# Minibinder mutants against a putative inner membrane protein

The target is a putative inner membrane protein from *Salmonella enterica*; the sequence shown may be one domain of it.

Target sequence: MLSLTPDALNLSGNDFFKFWVSGNQRDKLRAGVYLLGVEDATENKLWCGYALFKTLTLNELVYVSLKNKTNEELSSRAAELIINKLIEYPCNI

Starting binder sequence: NEEELEFENEEEFEDFIFLLYDAFKAYLFAKEYIESKGIKFTKEEFEKIIKRTVSRAGENYSEFSSDLIDKALKILLKIFDKIFKKQ

Predicted starting complex, target first:
Amino acid sequence: MLSLTPDALNLSGNDFFKFWVSGNQRDKLRAGVYLLGVEDATENKLWCGYALFKTLTLNELVYVSLKNKTNEELSSRAAELIINKLIEYPCNI
Amino acid sequence: NEEELEFENEEEFEDFIFLLYDAFKAYLFAKEYIESKGIKFTKEEFEKIIKRTVSRAGENYSEFSSDLIDKALKILLKIFDKIFKKQ
């Protein structure tokens, strides 16, 4: 059963990254779609990458950022960790 | 056929809806985070973004027909409409 519980909103970076690098395709799809949601919601409001990073996938930038974090650093909410990497590429003001 | 594979298995459609719920939940967090910075979403902006997310999810993670993608989109927009009316 699908629900919008507080637990569903609190997906940790540890669990998200575990899904993302999993050998299980369903887990990988789950992580991929979660990442799309964060990216699409924040694009052009918190970050812009179009002019500077057209040759790099946005997902690769986030992957490298999370790959280099410790389990303690990954204890925060996954969406927050993703946003924190994306805002390194601010819109020109 | 409609040039796309249809779900012959309810499990696959349910999995897609579950995946879209994950994207939707991540979006709700991001929206609340953005609004805490004083930036507002219009209903039209949110609907455009959800359509984009559903489209990208369908293209990247499924071979759903356009009819099934539209059905999933309508489900998500109804959920969002309830949330917007709370404001």
């Amino acid at each position: 059963m699908l629900s919008l519980t507080p637990d569903a909103l609190n997906l940790s970076g540890n669990d998200f990254f575990k899904f993302w690098v999993s050998g299980n395709q369903r887990d990988k799809l789950r992580a991929g779609v979660y990442l799309l949601g964060v990216e699409d919601a924040t694009e052009n409001k918190l970050w812009c990458g179009y002019a500077l990073f057209k040759t790099l996938t946005l997902n690769e930038l986030v992957y490298v950022s999370l790959k280099n974090k410790t389990n303690e650093e990954l204890s925060s909410r996954a969406a927050e960790l993703i946003i924190n990497k994306l805002i390194e590429y601010p819109c020109n003001i | 056929n409609e040039e796309e594979l249809e779900f012959e298995n309810e499990e696959e459609f349910e999995d897609f809806i579950f995946l879209l719920y994950d994207a939707f939940k991540a979006y709700l967090f991001a929206k609340e985070y953005i609004e805490s910075k004083g930036i507002k979403f219009t209903k039209e902006e949110f609907e455009k973004i959800i359509k984009r997310t559903v489209s990208r999810a369908g293209e990247n993670y499924s071979e759903f027909s356009s009819d099934l993608i539209d059905k999933a989109l309508k489900i998500l927009l109804k959920i969002f409409d309830k949330i917007f009316k709370k404001q």

Every structure and binding outcome below was computed, the outcomes being estimated from predicted interfaces; nothing has been measured.

## 1. Ala26→Gly / Ala57→Gly

Two small binder residues were mutated. Ala26, on helix 1, sat against target Tyr34, and Ala57, on helix 2, sat against target Val33. Together the mutations were predicted to destabilize the complex severely, so the working design stayed as it was. The model no longer settled on a reliable placement, leaving no new contacts to compare. Glycine removes a methyl group and makes a helix more flexible, which probably hurt, though the pair does not show which site mattered more.

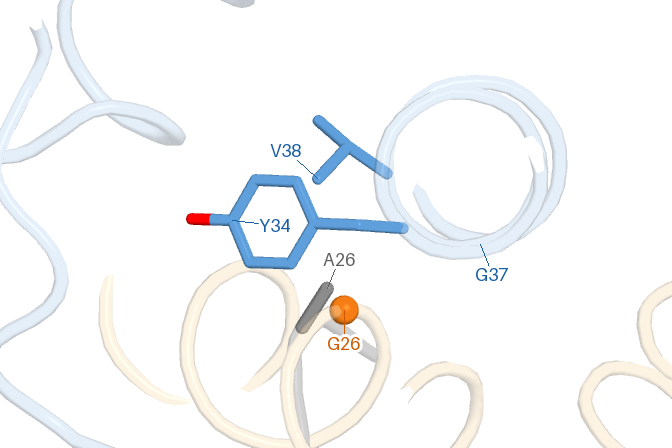
Ala26→Gly near target Tyr34, Gly37 and Val38, with the old side chain in gray, the new one in orange and the target's residues in blue. Throughout, dashed lines are the polar contacts of just the one model drawn; the text counts only contacts that most of the models share.

## 2. Leu19→Glu / Ala57→Arg

Binder Leu19, on helix 1, lay against target Leu29 and Arg30; Ala57 again faced target Val33. This mutant put a charge at both sites. Predicted binding was weaker, and neither mutation was kept. No trustworthy pose came back for either new side chain. A likely reason is that charged groups fit poorly beside Leu29 and Val33, but the two effects cannot be separated.

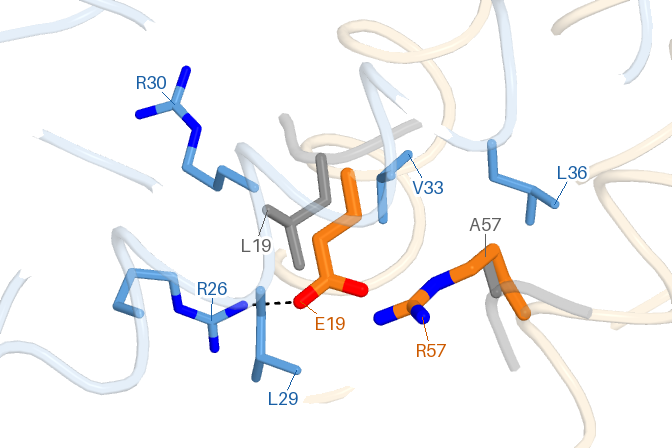
Leu19→Glu and Ala57→Arg near target Arg26, Leu29, Arg30, Val33 and Leu36.

## 3. Tyr33→Lys

Tyr33, on the binder's helix 1, rested on target Leu46 and Ile83. Replacing it with lysine left predicted affinity about level, and the working design was not changed. Lys33 made only slight contact with target Leu46, Asn84 and Ile87, while binder Ala26 gained a contact with target Val38. The position seems to tolerate losing its aromatic ring, perhaps because it contributes little or because the new contact compensates.

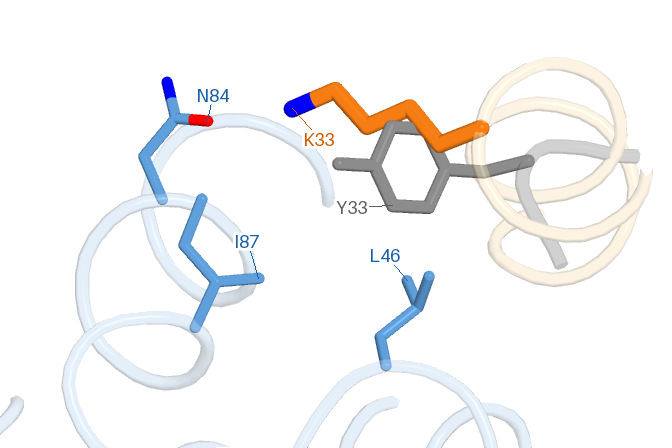
Tyr33→Lys near target Leu46, Asn84 and Ile87, with the old binder laid onto the new pose.

## 4. Ala23→Arg

Ala23, on helix 1 of the binder, sat against target Val33. Here arginine took its place, as the only mutation. Predicted affinity fell, and alanine was retained. The new side chain had no dependable placement. Arginine is much larger than alanine and carries a charge, both probably unwelcome beside a valine.

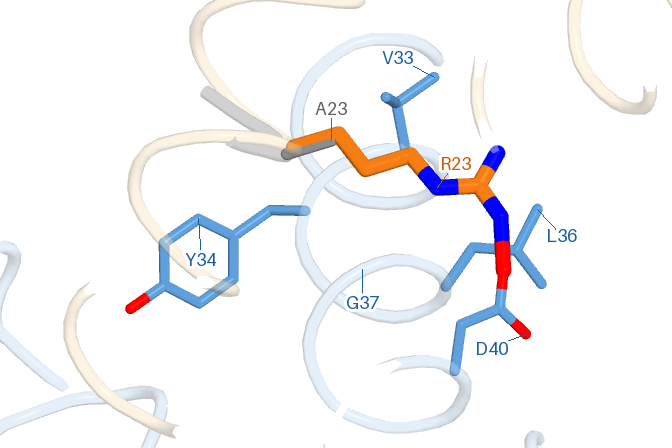
Ala23→Arg near target Val33, Tyr34, Leu36, Gly37 and Asp40.

## 5. Leu19→Glu / Tyr33→Leu

This mutant combined the glutamate at binder position 19, which replaced a leucine touching target Leu29 and Arg30, with leucine in place of Tyr33, the residue over target Leu46 and Ile83. The pair was predicted to destabilize the complex and was dropped. Neither new residue could be placed reliably. Since position 33 had accepted lysine, the charge at position 19 is the likelier problem, but this pair does not prove it.

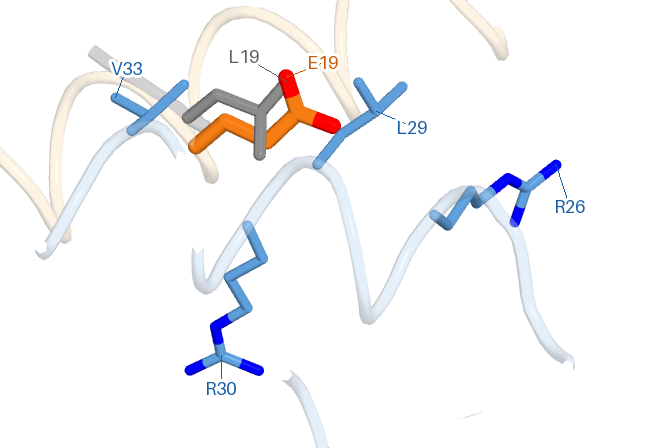
Leu19→Glu near target Arg26, Leu29, Arg30 and Val33.

## 6. Asp22→Phe / Arg52→Lys

Asp22, on the binder's helix 1, formed a salt bridge with target Arg30. Arg52, on helix 2, formed salt bridges with target Asp40 and Glu43. With both mutated, predicted binding was stronger, and the pair was carried into the working design. Phe22 now touched target Leu11, Phe19, Arg30 and Tyr34. Lys52 touched Asp40 and Tyr50, without the former salt bridges. Elsewhere, the backbone of binder Thr53 hydrogen-bonded to target Asp40, and binder Glu63 reached target Leu29. Phenylalanine probably suits its largely hydrophobic and aromatic surroundings, but the gain belongs to the pair.

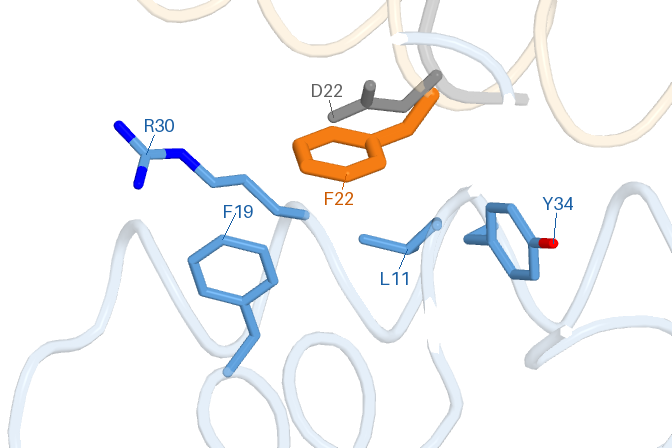
Asp22→Phe near target Leu11, Phe19, Arg30 and Tyr34.

## 7. Glu63→Met

Glu63, in the loop after the binder's helix 2, hydrogen-bonded to target Gln25 and lay against target Leu29. Methionine was tried there alone. Predicted affinity fell, and glutamate stayed. Met63 kept the Leu29 contact but not the hydrogen bond, which its side chain is poorly suited to replace. Binder Lys52 gained a salt bridge with target Asp40 but left Tyr50; the hydrogen bonds from Thr53 to Asp40 and from Arg56 to Tyr50 also disappeared.

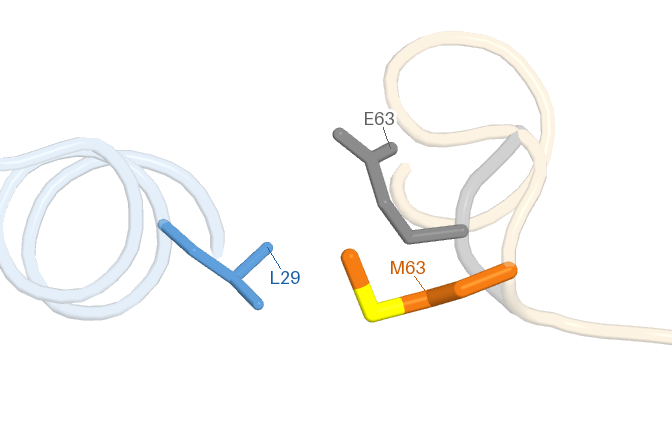
Glu63→Met near target Leu29, with the old binder laid onto the new pose.

## 8. Glu63→Ile

The same glutamate, with its hydrogen bond to target Gln25 and its contact with Leu29, was next replaced by isoleucine. The mutant was predicted to bind more weakly, so the working design kept Glu63. Ile63 still met Leu29, again without the hydrogen bond. Binder Lys52 gained salt bridges with target Asp40 and Glu43, and Phe29 reached Leu9, but Lys52 lost Tyr50 and binder Phe64 lost Val33. As with methionine, a hydrophobic side chain apparently could not make up for the lost polar contact.

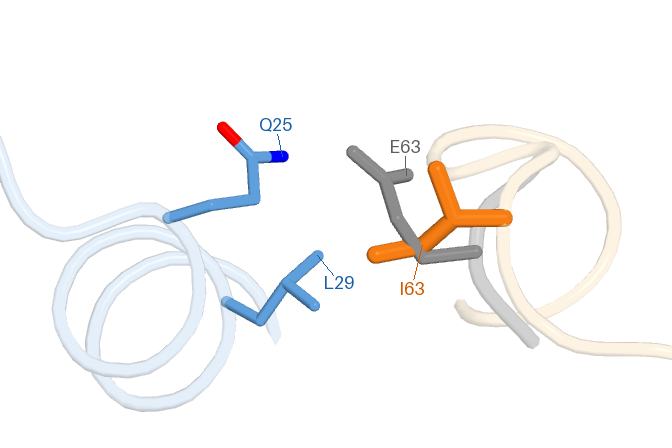
Glu63→Ile near target Gln25 and Leu29.

## 9. Glu11→Arg / Tyr33→Met

Glu11, on the binder's helix 1, formed a salt bridge with target Arg26; Tyr33 covered target Leu46 and Ile83. Mutating both changed predicted binding very little, and neither mutation was adopted. Arg11 now lay near Arg26, a like charge, while Met33 touched target Ala79, Glu80 and Ile83. The new contacts at position 33 may have offset the unfavorable charge pairing, although the two were not tested apart.

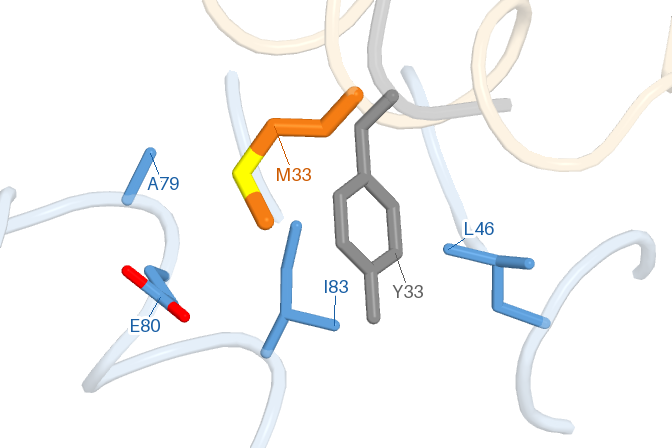
Tyr33→Met near target Leu46, Ala79, Glu80 and Ile83.

## 10. Tyr61→Leu / Glu63→Ile

Tyr61, near the end of the binder's helix 2, touched target Leu29 and Gly32. Its change to leucine was paired with isoleucine in place of Glu63, the partner of target Gln25 and Leu29. Predicted binding was weaker, and the working design stood. Leu61 kept Leu29 but lost Gly32, and Ile63 lost the hydrogen bond to Gln25. Binder Tyr27 and Phe41 both gained contact with target Ala41, and Lys52 gained a salt bridge with Asp40 while losing Tyr50. Because Glu63→Ile was already unfavorable alone, the effect of Tyr61→Leu remains open.

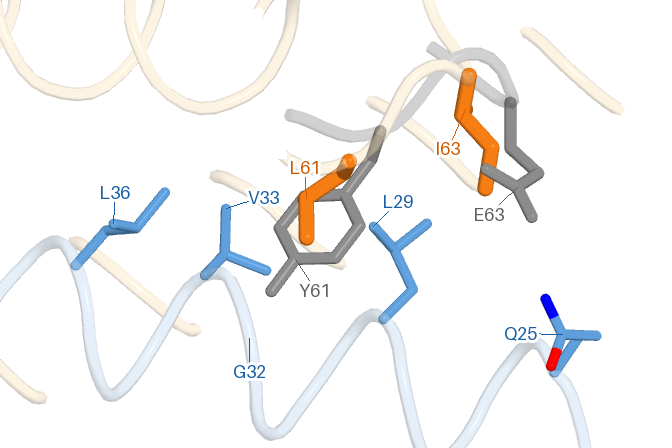
Tyr61→Leu and Glu63→Ile near target Gln25, Leu29, Gly32, Val33 and Leu36.

## 11. Tyr21→Val / Arg56→Leu

Binder Tyr21, on helix 1, touched target Leu4 and hydrogen-bonded to the backbone of Ala8. Arg56, on helix 2, formed salt bridges with target Glu39 and Asp40, hydrogen bonds with Tyr50 and Thr55, and a contact with Leu36. The double mutant was predicted to destabilize the complex by a wide margin and was rejected. No reliable pose remained. Leucine cannot replace arginine's charge beside two acidic residues, a plausible cause, but the loss of Tyr21 may also have contributed.

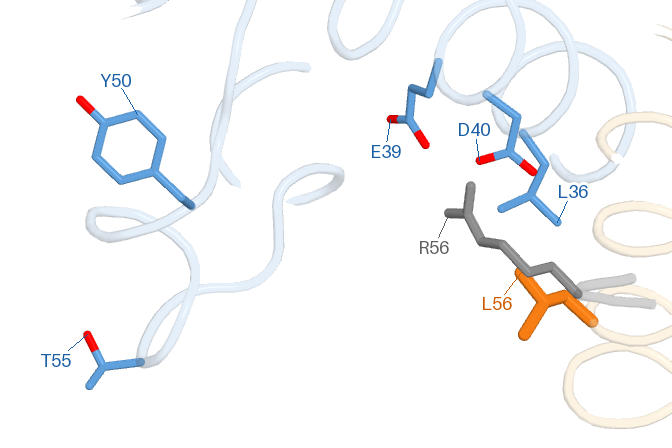
Arg56→Leu near target Leu36, Glu39, Asp40, Tyr50 and Thr55.

## 12. Lys52→Ile

Lys52, on the binder's helix 2, lay against target Asp40 and Tyr50. Isoleucine was substituted on its own. Predicted affinity dropped sharply, and lysine was kept. The model gave no dependable position for Ile52. The likely reason is the loss of a positive charge next to acidic Asp40.

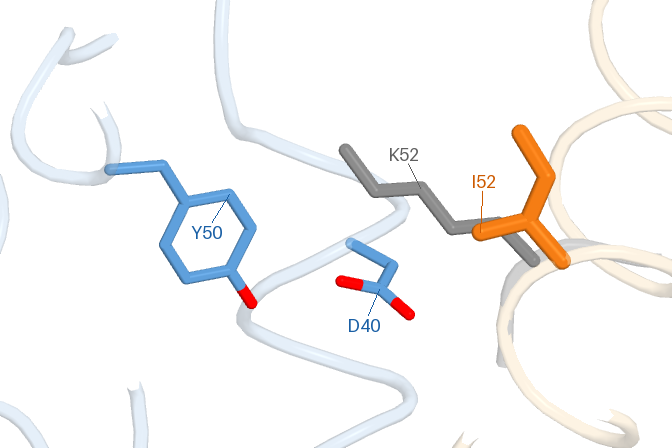
Lys52→Ile near target Asp40 and Tyr50.

## 13. Glu14→Met / Phe18→Leu

Both residues are on the binder's helix 1. Glu14 made only marginal contact with target Arg26, and Phe18 lay against target Arg30. The double mutant was predicted to stabilize the complex, and both mutations entered the working design. Yet neither Met14 nor Leu18 held a lasting contact with the target. The contacts therefore do not explain the gain, nor do they show which mutation produced it.

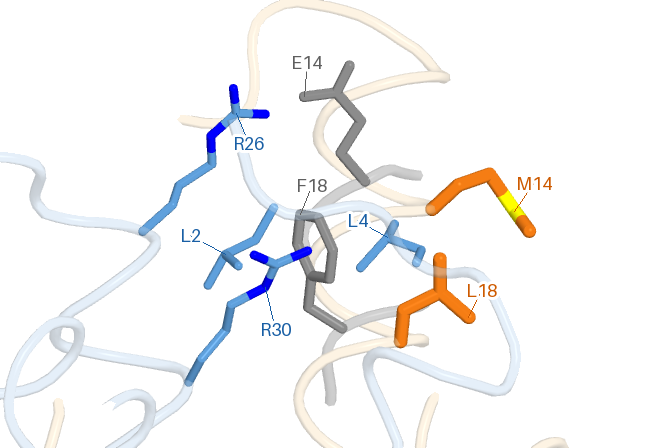
Glu14→Met and Phe18→Leu near target Leu2, Leu4, Arg26 and Arg30.

## 14. Tyr27→Gln

Tyr27, on the binder's helix 1, only grazed target Gly37 and Ala41. Glutamine replaced it as a single mutation. Predicted binding became much stronger, and Gln27 joined the working design. Its side chain hydrogen-bonded to the backbone of Gly37 while resting against Gly37 and Ala41. Binder Phe29 also gained Ile83, and Lys52 gained salt bridges with Asp40 and Glu43, whereas Arg56 lost its contacts with Tyr50 and Thr55. A polar side chain able to bond to exposed backbone probably suits this spot better than a bulky ring.

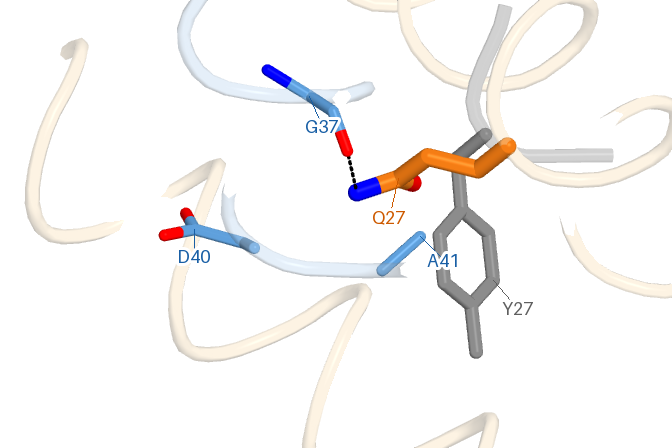
Tyr27→Gln near target Gly37, Asp40 and Ala41.

## 15. Asp15→Asn / Ile34→Leu

Asp15, on the binder's helix 1, formed a salt bridge with target Arg26. Ile34, farther along that helix, touched target Thr42, Lys45 and Leu46. Mutating both lowered predicted affinity, and the originals were retained. Asn15 still touched Arg26 but, being uncharged, could not form the salt bridge. Leu34 kept the same neighbors as Ile34. Binder Phe22 gained Phe19, but the hydrogen bond from Gln27 to Gly37, the contact of Phe29 with Ile83 and that of Ala57 with Val33 were lost. The missing charge is a reasonable suspect, not an isolated cause.

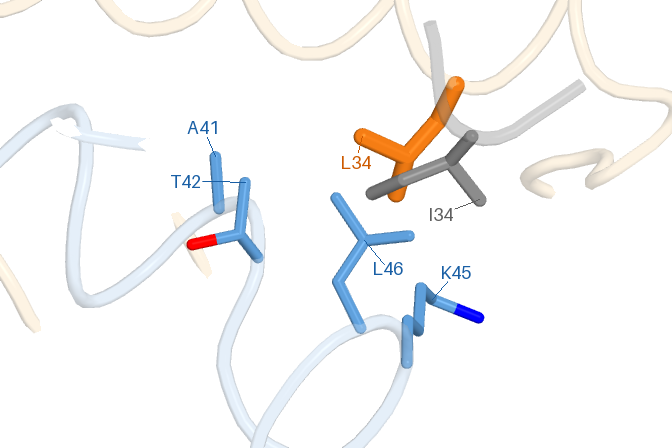
Ile34→Leu near target Ala41, Thr42, Lys45 and Leu46.

## 16. Phe29→Tyr / Phe41→Leu

Binder Phe29, on helix 1, touched target Arg77, Ala79, Glu80 and Ile83; Phe41, in the loop between helices 1 and 2, touched target Lys45. With both replaced, predicted binding was essentially unchanged, and the mutations were not carried forward. Tyr29 and Leu41 kept their predecessors' contacts, which probably explains the small effect, although binder Glu45 lost its salt bridge with target Lys45.

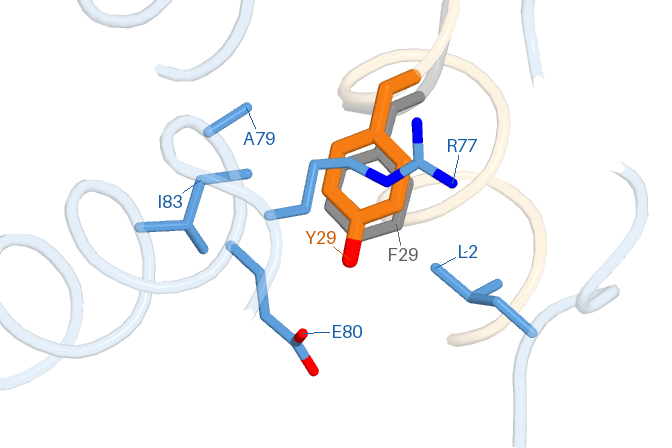
Phe29→Tyr near target Leu2, Arg77, Ala79, Glu80 and Ile83.

## The best design

The best design was the Tyr27→Gln mutant, which also carried Glu14→Met, Phe18→Leu, Asp22→Phe and Arg52→Lys. Its predicted binding was much stronger than that of the starting design.

Final binder sequence: NEEELEFENEEEFMDFILLLYFAFKAQLFAKEYIESKGIKFTKEEFEKIIKKTVSRAGENYSEFSSDLIDKALKILLKIFDKIFKKQ

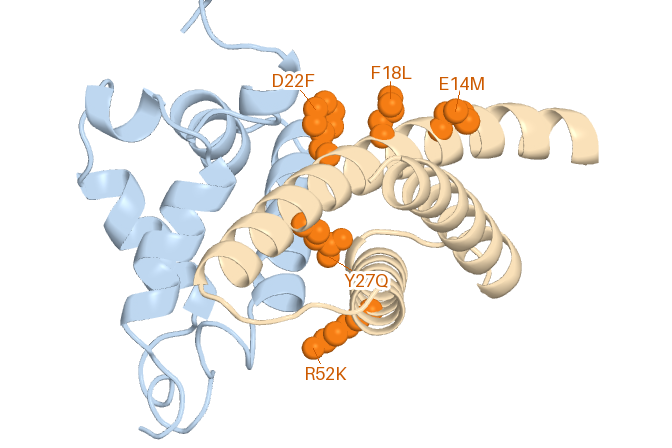
The whole final complex, with the target in pale blue, the binder in pale orange and the side chains that differ from the start as orange spheres.

## What this target wants from a binder

The predictions favor two binder helices lying across the target's Leu29–Ala41 stretch, with small residues where they come close. Alanine is the safest choice at binder positions 23, 26 and 57. Arginine at 23 was unfavorable alone, while the evidence against glycine at 26 and 57, and arginine at 57, comes from pairs. Position 19 appears to need a hydrophobic side chain: glutamate there was in two losing pairs.

Around target Asp40, Glu39 and Glu43, the binder should present positive charge. Lysine at position 52 is well supported, since isoleucine alone was strongly unfavorable. Arginine at 56 is probably similar, though its replacement was tested only alongside another mutation. Acidic Asp15 likewise matches target Arg26, with the same reservation.

Glutamine at 27 has the clearest support of any change, pairing a hydrogen bond to the Gly37 backbone with a close fit. Glutamate at 63 should stay, as two hydrophobic replacements each weakened predicted binding. Phenylalanine at 22 looks favorable but was tested only with Arg52→Lys.

Position 33 is more forgiving: lysine alone and methionine in a pair changed little. Positions 14 and 18 are a reminder that a predicted gain need not come with a visible contact. Above all, the predictions advise against placing charge beside Val33 or removing it beside Asp40.